# Nanobody substitutions against an acyl carrier protein

The target is an acyl carrier protein from Fibrobacterota.

Target sequence: MDLPSDEQLLERVQNVAIEILKVKREEVTSGAKFIDDLGADSLDKVTLLMALEDEFKESISDEEAKELTTVGSTVDFIKRKIGGIKQ

Starting nanobody, numbered sequentially rather than by an antibody scheme: QVQLQESGGGLVQAGGSLRLSCAASGNISSFDRMGWYRQAPGKEREFVAGIYGDRTYYADSVKGRFTISRDNAKNTVYLQMNSLKPEDTAVYYCAARLKGERENYWGQGTQVTVSS

Co-folded model of the target and the binder:
């Protein structure tokens, strides 16, 4: 499998969010905000960031992490990072 | 019930070093994640460093100067602070999350004052 489908990426991001934030799958919609909707604090967000780096084998800078506000924006970021070809 | 106690704060000149400790007391448990925050006068509390498993993460303002570590046998996390700057002056708080829980435990804070 060369590149994950959008659905596979969403599912993998959802699985990480459920594990790290201890939220229900029903809450982890594409528009769900990690802080406002899923209750993430700063330690949760950095833990989520580290878990996402492990899941997708990608480095995420602090500046890049600023756009990871929702499940959907996270999926979009990962698509660009993986689809943007290794730098 | 878990209680967290920070220690190691104090007054230090710019360029100096301090090592903060955060020891857990109370019930024996495994921590899922641990971190350090700080709050300077008149500012919001900000994240400094975190540890999850073998992974560590640092705010950009402290990368290369601060090192977080832990001793799992003692349920203690450390923050080694080198090359301290007056901008590092703050109350430093330890936060920890027990496995399976959704809320942090917090320490009462330890003052770090860096004079120029």
């Amino acid at each position: 499998m060369d590149l994950p489908s959008d659905e596979q990426l969403l599912e993998r991001v959802q699985n990480v969010a459920i594990e790290i934030l201890k939220v229900k799958r029903e809450e982890v919609t594409s528009g769900a905000k990690f802080i406002d909707d899923l209750g993430a604090d700063s330690l949760d967000k950095v833990t989520l960031l580290m878990a996402l780096e492990d899941e997708f084998k990608e480095s995420i800078s602090d500046e890049e992490a600023k756009e990871l506000t929702t499940v959907g924006s996270t999926v979009d970021f990962i698509k660009r990072k993986i689809g943007g070809i290794k730098q | 019930q878990v209680q967290l106690q920070e220690s190691g704060g104090g007054l230090v000149q710019a360029g100096g070093s301090l090592r903060l400790s955060c020891a857990a007391s109370g019930n024996i448990s495994s921590f899922d994640r641990m971190g350090w925050y700080r709050q300077a006068p008149g500012k919001e509390r900000e994240f400094v460093a975190g540890i999850y498993g073998d992974r560590t993460y640092y705010a950009d303002s402290v990368k290369g100067r601060f090192t977080i570590s832990r001793d799992n046998a003692k349920n203690t996390v450390y923050l080694q602070m080198n090359s301290l700057k007056p901008e590092d002056t703050a109350v430093y708080y330890c936060a920890a999350r027990l496995k399976g829980e959704r809320e942090n435990y917090w320490g009462q804070g330890t003052q770090v004052t860096v004079s120029s």

All structures and binding outcomes here are computed predictions, and none has been measured experimentally.

Round 1. Gly35→Tyr + Arg102→Ile in the nanobody leaves predicted binding about level, so the starting design remains the running best. In CDR1, Gly35 only grazes the target's Leu43, whereas tyrosine packs against Leu43, Val46 and Met50 and hydrogen-bonds to Thr47 and the Leu43 backbone. In CDR3, Ile102 gives up the arginine's contact with target Lys22. The pose shifts and the binder's Tyr37 loses its hold on Ser42 and Leu43, so gains and losses may cancel.

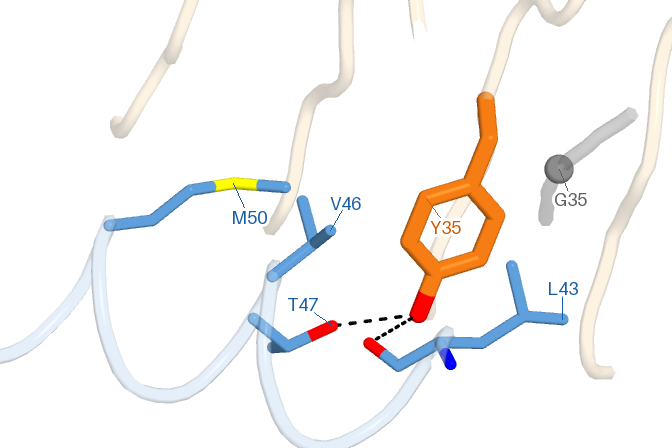
Gly35→Tyr, with the old side chain in gray, the new one in orange and target Leu43, Val46, Thr47 and Met50 in blue. Each close-up shows one of several predicted models, with close polar atoms joined by dashes; the text goes by what most predictions agree on, which may be fewer bonds.

Round 2. Arg97→Phe + Asn104→Ala brings a large predicted loss. In the running best, these CDR3 residues meet an acidic patch on the target: Arg97 forms salt bridges with Asp41 and Asp44, and Asn104 hydrogen-bonds to Asp41. Neither replacement can partner a carboxylate that way, which may explain why no reliable complex emerges.

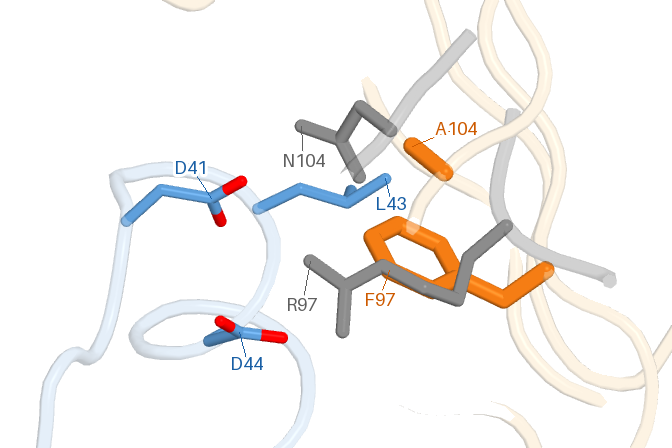
Arg97→Phe + Asn104→Ala beside target Asp41, Leu43 and Asp44.

Round 3. Tyr52→Leu ranks far lower. This CDR2 tyrosine lies against the target's Ile20 and Thr47, and with leucine the binder cannot be placed with confidence. Hydrophobicity alone seems insufficient here; the ring, its hydroxyl or both may be needed.

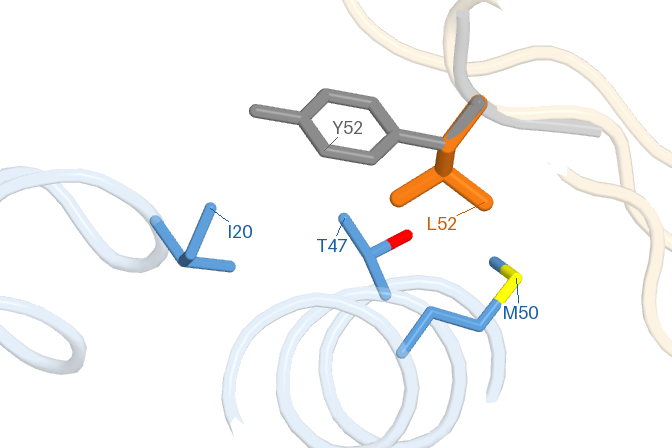
Tyr52→Leu, overlaid on the earlier pose, with target Ile20, Thr47 and Met50.

Round 4. Gly50→Asn + Gly100→Arg is predicted to weaken binding. The binder's Gly50, in CDR2, hardly reaches target Leu43, while asparagine packs on Val46 and hydrogen-bonds to Thr47. In CDR3, Gly100 skims target Lys22 and arginine finds no lasting partner. The binder's Tyr57 loses its hydrogen bond to Asp62, but the contacts offer no clear explanation.

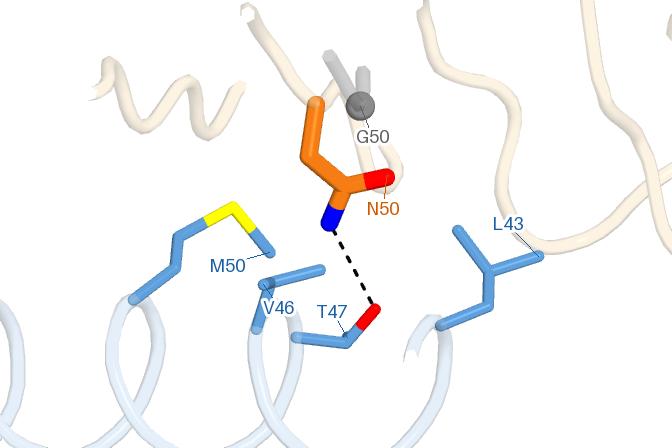
Gly50→Asn with target Leu43, Val46, Thr47 and Met50.

Round 5. Arg33→Ile + Asn104→Thr gives a poorer predicted binder. From CDR1, Arg33 packs on the target's Leu43 and Thr47, hydrogen-bonds to the Ile20 backbone and forms a salt bridge with Asp44. Isoleucine keeps only the packing, while Thr104 preserves the bond to Asp41 and adds contact with Leu43. The missing arginine tip is the likelier cost, even though the binder's Arg102 now pairs with Asp44.

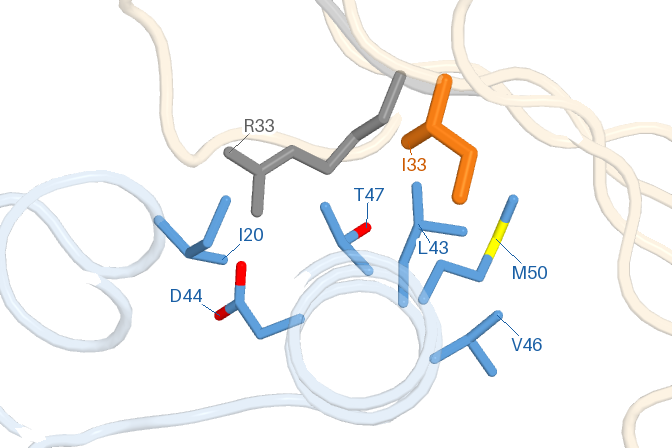
Arg33→Ile with target Ile20, Leu43, Asp44 and Thr47.

Round 6. Arg55→His + Ala59→His, both in CDR2, is predicted to weaken binding greatly. Arg55 packs on target Met50, hydrogen-bonds to its backbone and forms salt bridges with Glu53 and Asp54. Histidine, shorter and mostly neutral, still touches Met50 and hydrogen-bonds to Asp54, but the salt bridges are gone. Position 59 makes no persistent contact either way, so the lost charge is a plausible cause.

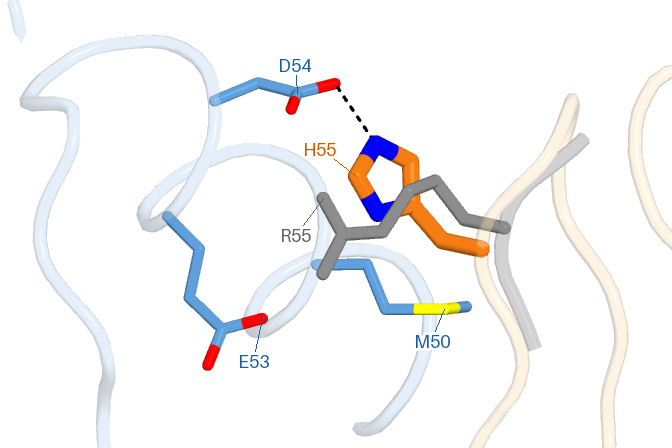
Arg55→His with target Met50, Glu53 and Asp54.

Round 7. With Tyr57→Pro, the design ranks far lower. This CDR2 tyrosine covers the target's Val46, Leu49 and Met50 and hydrogen-bonds to Asp62. The variant has no dependable pose, perhaps because proline, with its constrained backbone and missing amide hydrogen, distorts the loop.

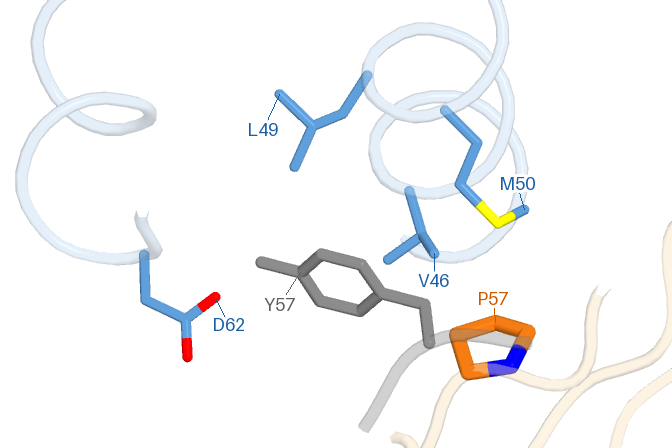
Tyr57→Pro with target Val46, Leu49, Met50 and Asp62.

Round 8. Met34→Leu + Thr56→Leu is a large predicted loss, with no convincing complex. Met34 in CDR1 only brushes target Leu43, and Thr56 in CDR2 only brushes Met50. Such marginal contacts do not account for the result.

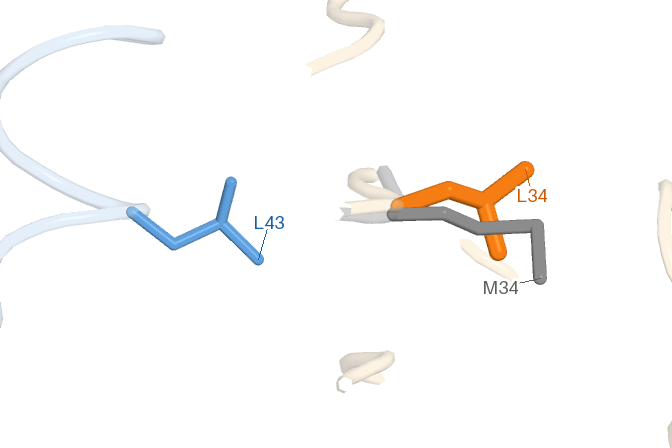
Met34→Leu, overlaid on the earlier pose, near target Leu43.

Round 9. Arg33→Tyr ranks lower. The ring packs on the target's Thr47 and Met50 but abandons the arginine's contacts with Ile20, Leu43 and Asp44. The pose moves, and the framework residues Tyr37 and Phe47 come away from target Ser42. Arg33 appears to help hold the whole binder in register.

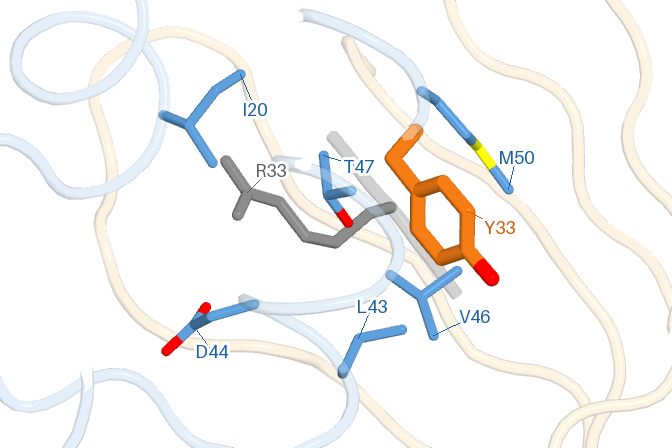
Arg33→Tyr with target Ile20, Leu43, Asp44, Thr47 and Met50.

Round 10. Thr56→Leu alone gives a much poorer predicted binder, again without a reliable pose. It is therefore enough to account for round 8, leaving the effect of Met34→Leu unknown. Since the threonine scarcely meets target Met50, its role may be to support the shape of CDR2.

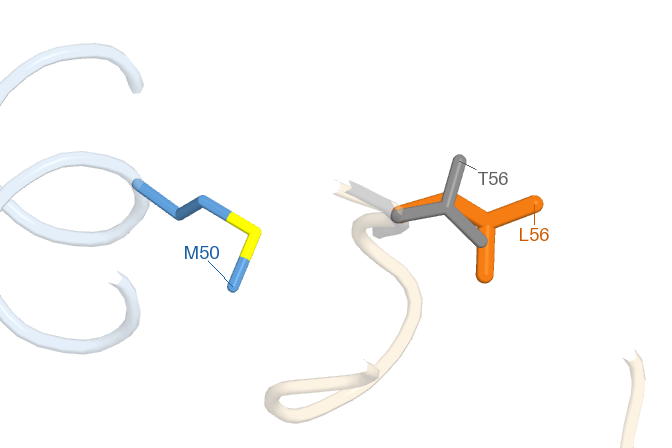
Thr56→Leu, overlaid on the earlier pose, near target Met50.

Round 11. Tyr57→Val is predicted to weaken binding. Valine keeps the contact with target Val46 but no longer reaches Leu49, Met50 or Asp62. A short, branched, purely nonpolar side chain seems a poor match for a site where hydrophobic surface meets acidic groups.

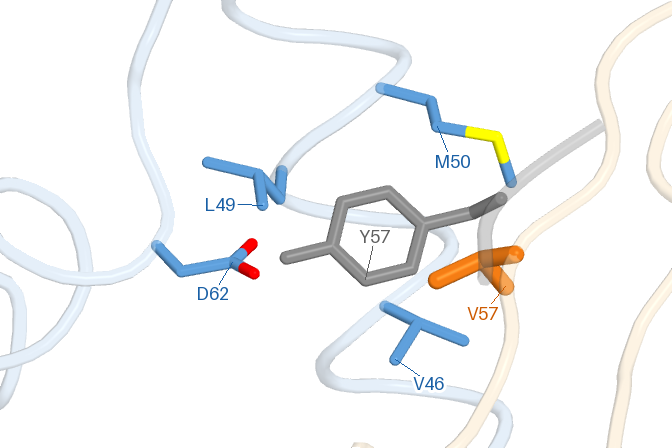
Tyr57→Val with target Val46, Leu49, Met50 and Asp62.

Round 12. Gly35→Asn + Tyr52→Ala ranks far lower and yields no trustworthy pose. Alanine removes the ring that rests on the target's Ile20 and Thr47, while asparagine adds a polar group near Leu43. Given round 3, losing the tyrosine could be enough, though the effects are not separated.

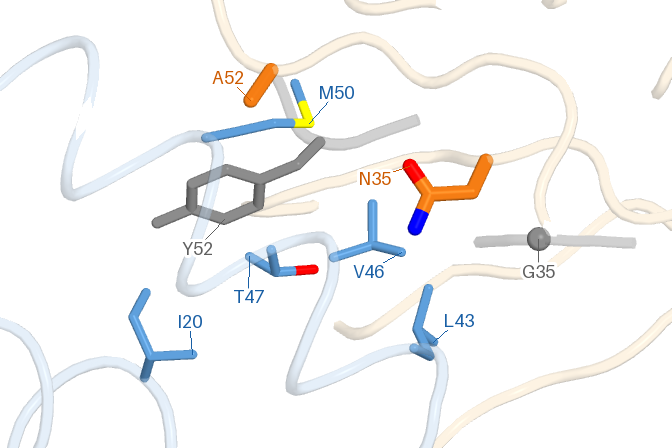
Gly35→Asn + Tyr52→Ala with target Ile20, Leu43 and Thr47.

Round 13. Arg55→Lys is predicted to strengthen binding and becomes the running best. Lysine gives up the links to target Glu53 and the Met50 backbone, but packs on Met50 and Asp54 and keeps the Asp54 salt bridge. Elsewhere, the binder's Tyr37 gains a hydrogen bond to Ser42, Tyr52 reaches Met50 and Tyr57 reaches Glu53. The slimmer tip may let these residues settle better while retaining the charge that histidine lacks.

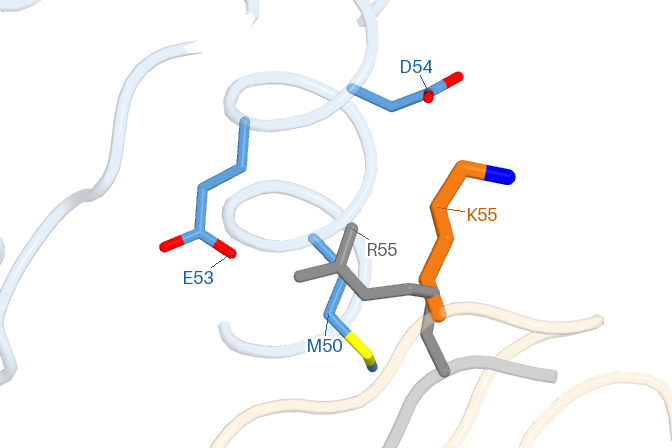
Arg55→Lys with target Met50, Glu53 and Asp54.

Round 14. Tyr52→Phe + Tyr57→Gln produces a large predicted loss, and the placement becomes uncertain. Position 52, packed on the target's Ile20, Thr47 and Met50, loses only a hydroxyl. Position 57 loses a ring that by now spans Val46, Leu49, Met50 and Glu53, with hydrogen bonds to the backbone from Ile60 to Asp62. Either substitution could be responsible.

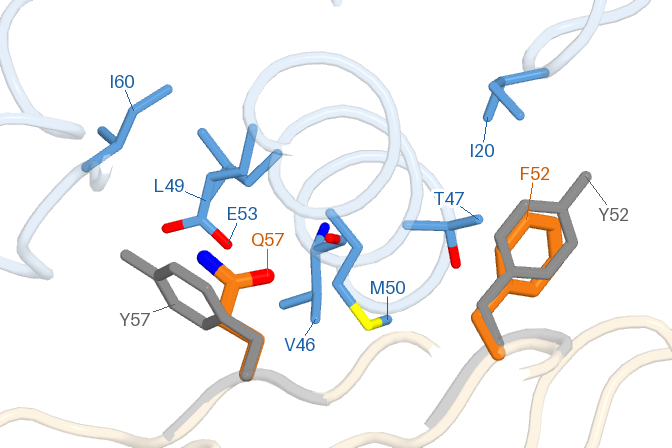
Tyr52→Phe + Tyr57→Gln, overlaid on the earlier pose, with target Ile20, Thr47, Leu49, Met50 and Glu53.

Round 15. Tyr57→Ser + Asn104→Thr ranks higher, and both join Lys55 in the running best. Of the tyrosine's broad footprint, serine keeps only packing on target Met50, while threonine hydrogen-bonds to Asp41 just as asparagine does. The contacts do not explain the gain, and neither substitution can claim it alone, but the ring at 57 is evidently dispensable here.

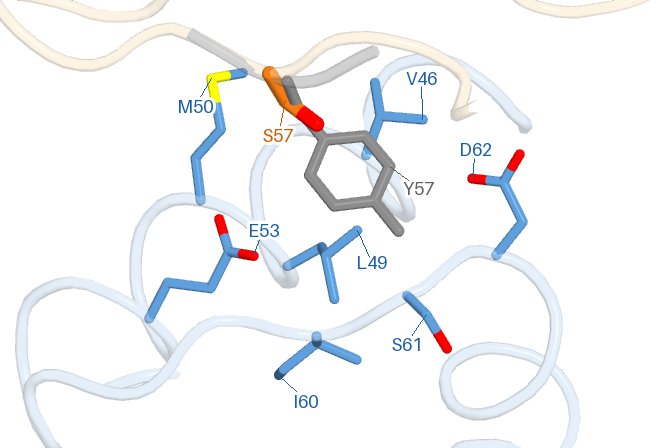
Tyr57→Ser with target Val46, Leu49, Met50, Glu53 and Asp62.

Round 16. Arg33→Asn makes a far poorer predicted binder, with no credible pose. Asparagine is neutral and probably too short to reproduce the arginine's reach across the target's Leu43 and Thr47 to Asp44 and the Ile20 backbone.

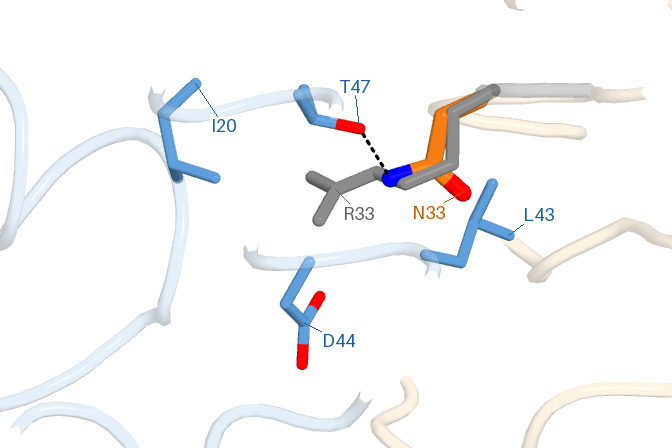
Arg33→Asn with target Ile20, Leu43, Asp44 and Thr47.

Round 17. Arg33→Asp is a predicted loss. Aspartate packs on the target's Leu43 and Thr47 and hydrogen-bonds to Thr47, but the links to Asp44 and Ile20 disappear, presumably at a cost. Why reversing the charge does less harm than neutral asparagine is unclear from the contacts.

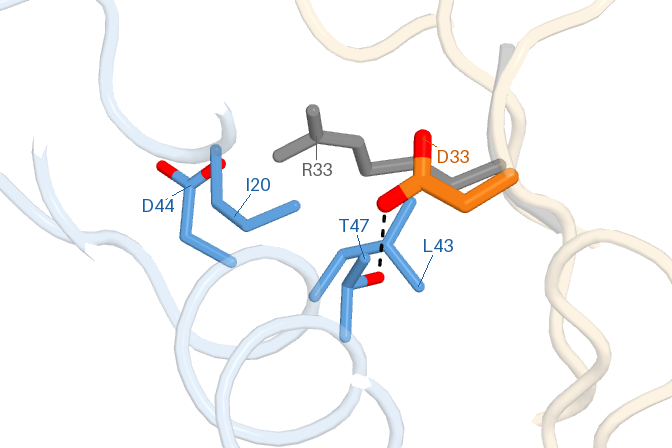
Arg33→Asp with target Ile20, Leu43, Asp44 and Thr47.

Round 18. Gly35→Ala + Ser57→Arg is a predicted gain, and both are kept. Where serine touches only target Met50, arginine packs on Leu49 and Met50, forms salt bridges with Glu53 and Asp62, and hydrogen-bonds to the Ile60 backbone. Ala35, like glycine, makes little contact with Leu43, and the binder's Tyr37 adds a bond to the Ser42 backbone. Arginine looks the likelier contributor, its stem and charged tip suiting this mixed surface, although it is not tested alone.

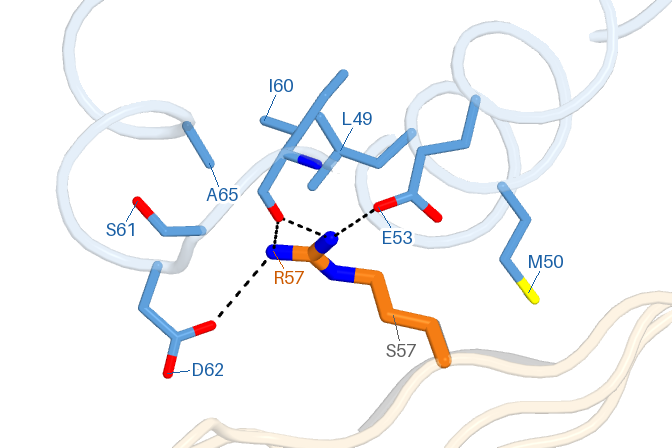
Ser57→Arg with target Leu49, Met50, Glu53, Ile60 and Asp62.

The best design overall differs from the start by Gly35→Ala + Arg55→Lys + Tyr57→Arg + Asn104→Thr. It ranks far higher than the start, and its interface is predicted with confidence.

Final sequence: QVQLQESGGGLVQAGGSLRLSCAASGNISSFDRMAWYRQAPGKEREFVAGIYGDKTRYADSVKGRFTISRDNAKNTVYLQMNSLKPEDTAVYYCAARLKGERETYWGQGTQVTVSS

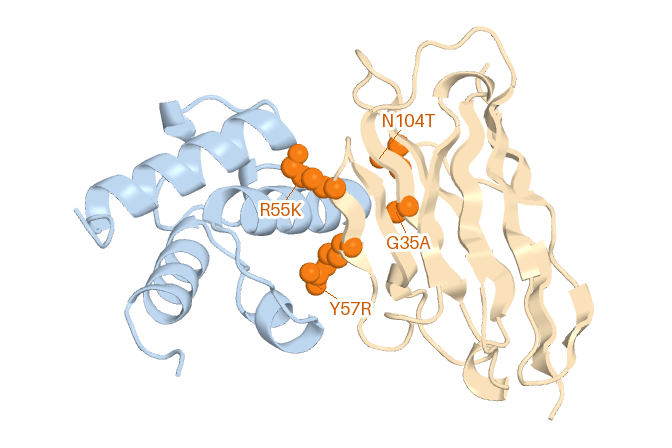
The final complex, with the target in pale blue, the binder in pale orange and the substituted side chains as orange spheres.

Against this target, the predictions favor a binder that covers the helical face of Leu43, Val46, Thr47, Leu49 and Met50 and meets the surrounding acids with long, positive side chains. At one end, the binder's Arg33 and Arg97 engage Asp44, while Arg97 and a small hydrogen-bonding residue at 104 engage Asp41. At the other, Lys55 pairs with Asp54, and Arg57 with Glu53 and Asp62. Between them, the binder's Tyr52 rests on Ile20, Thr47 and Met50, its Tyr37 holds Ser42 and the Leu43 backbone, and its Phe47 packs on Val46.

The predictions argue against replacing the binder's Arg33 or Tyr52, against leucine at 56, and against proline or valine at 57. Losing the charge at 55 or 97 also looks costly, though each was tried only alongside another substitution. Larger side chains at binder positions 35 and 50 add contacts without a predicted gain in the pairs tried, so a fuller interface is not in itself a better one.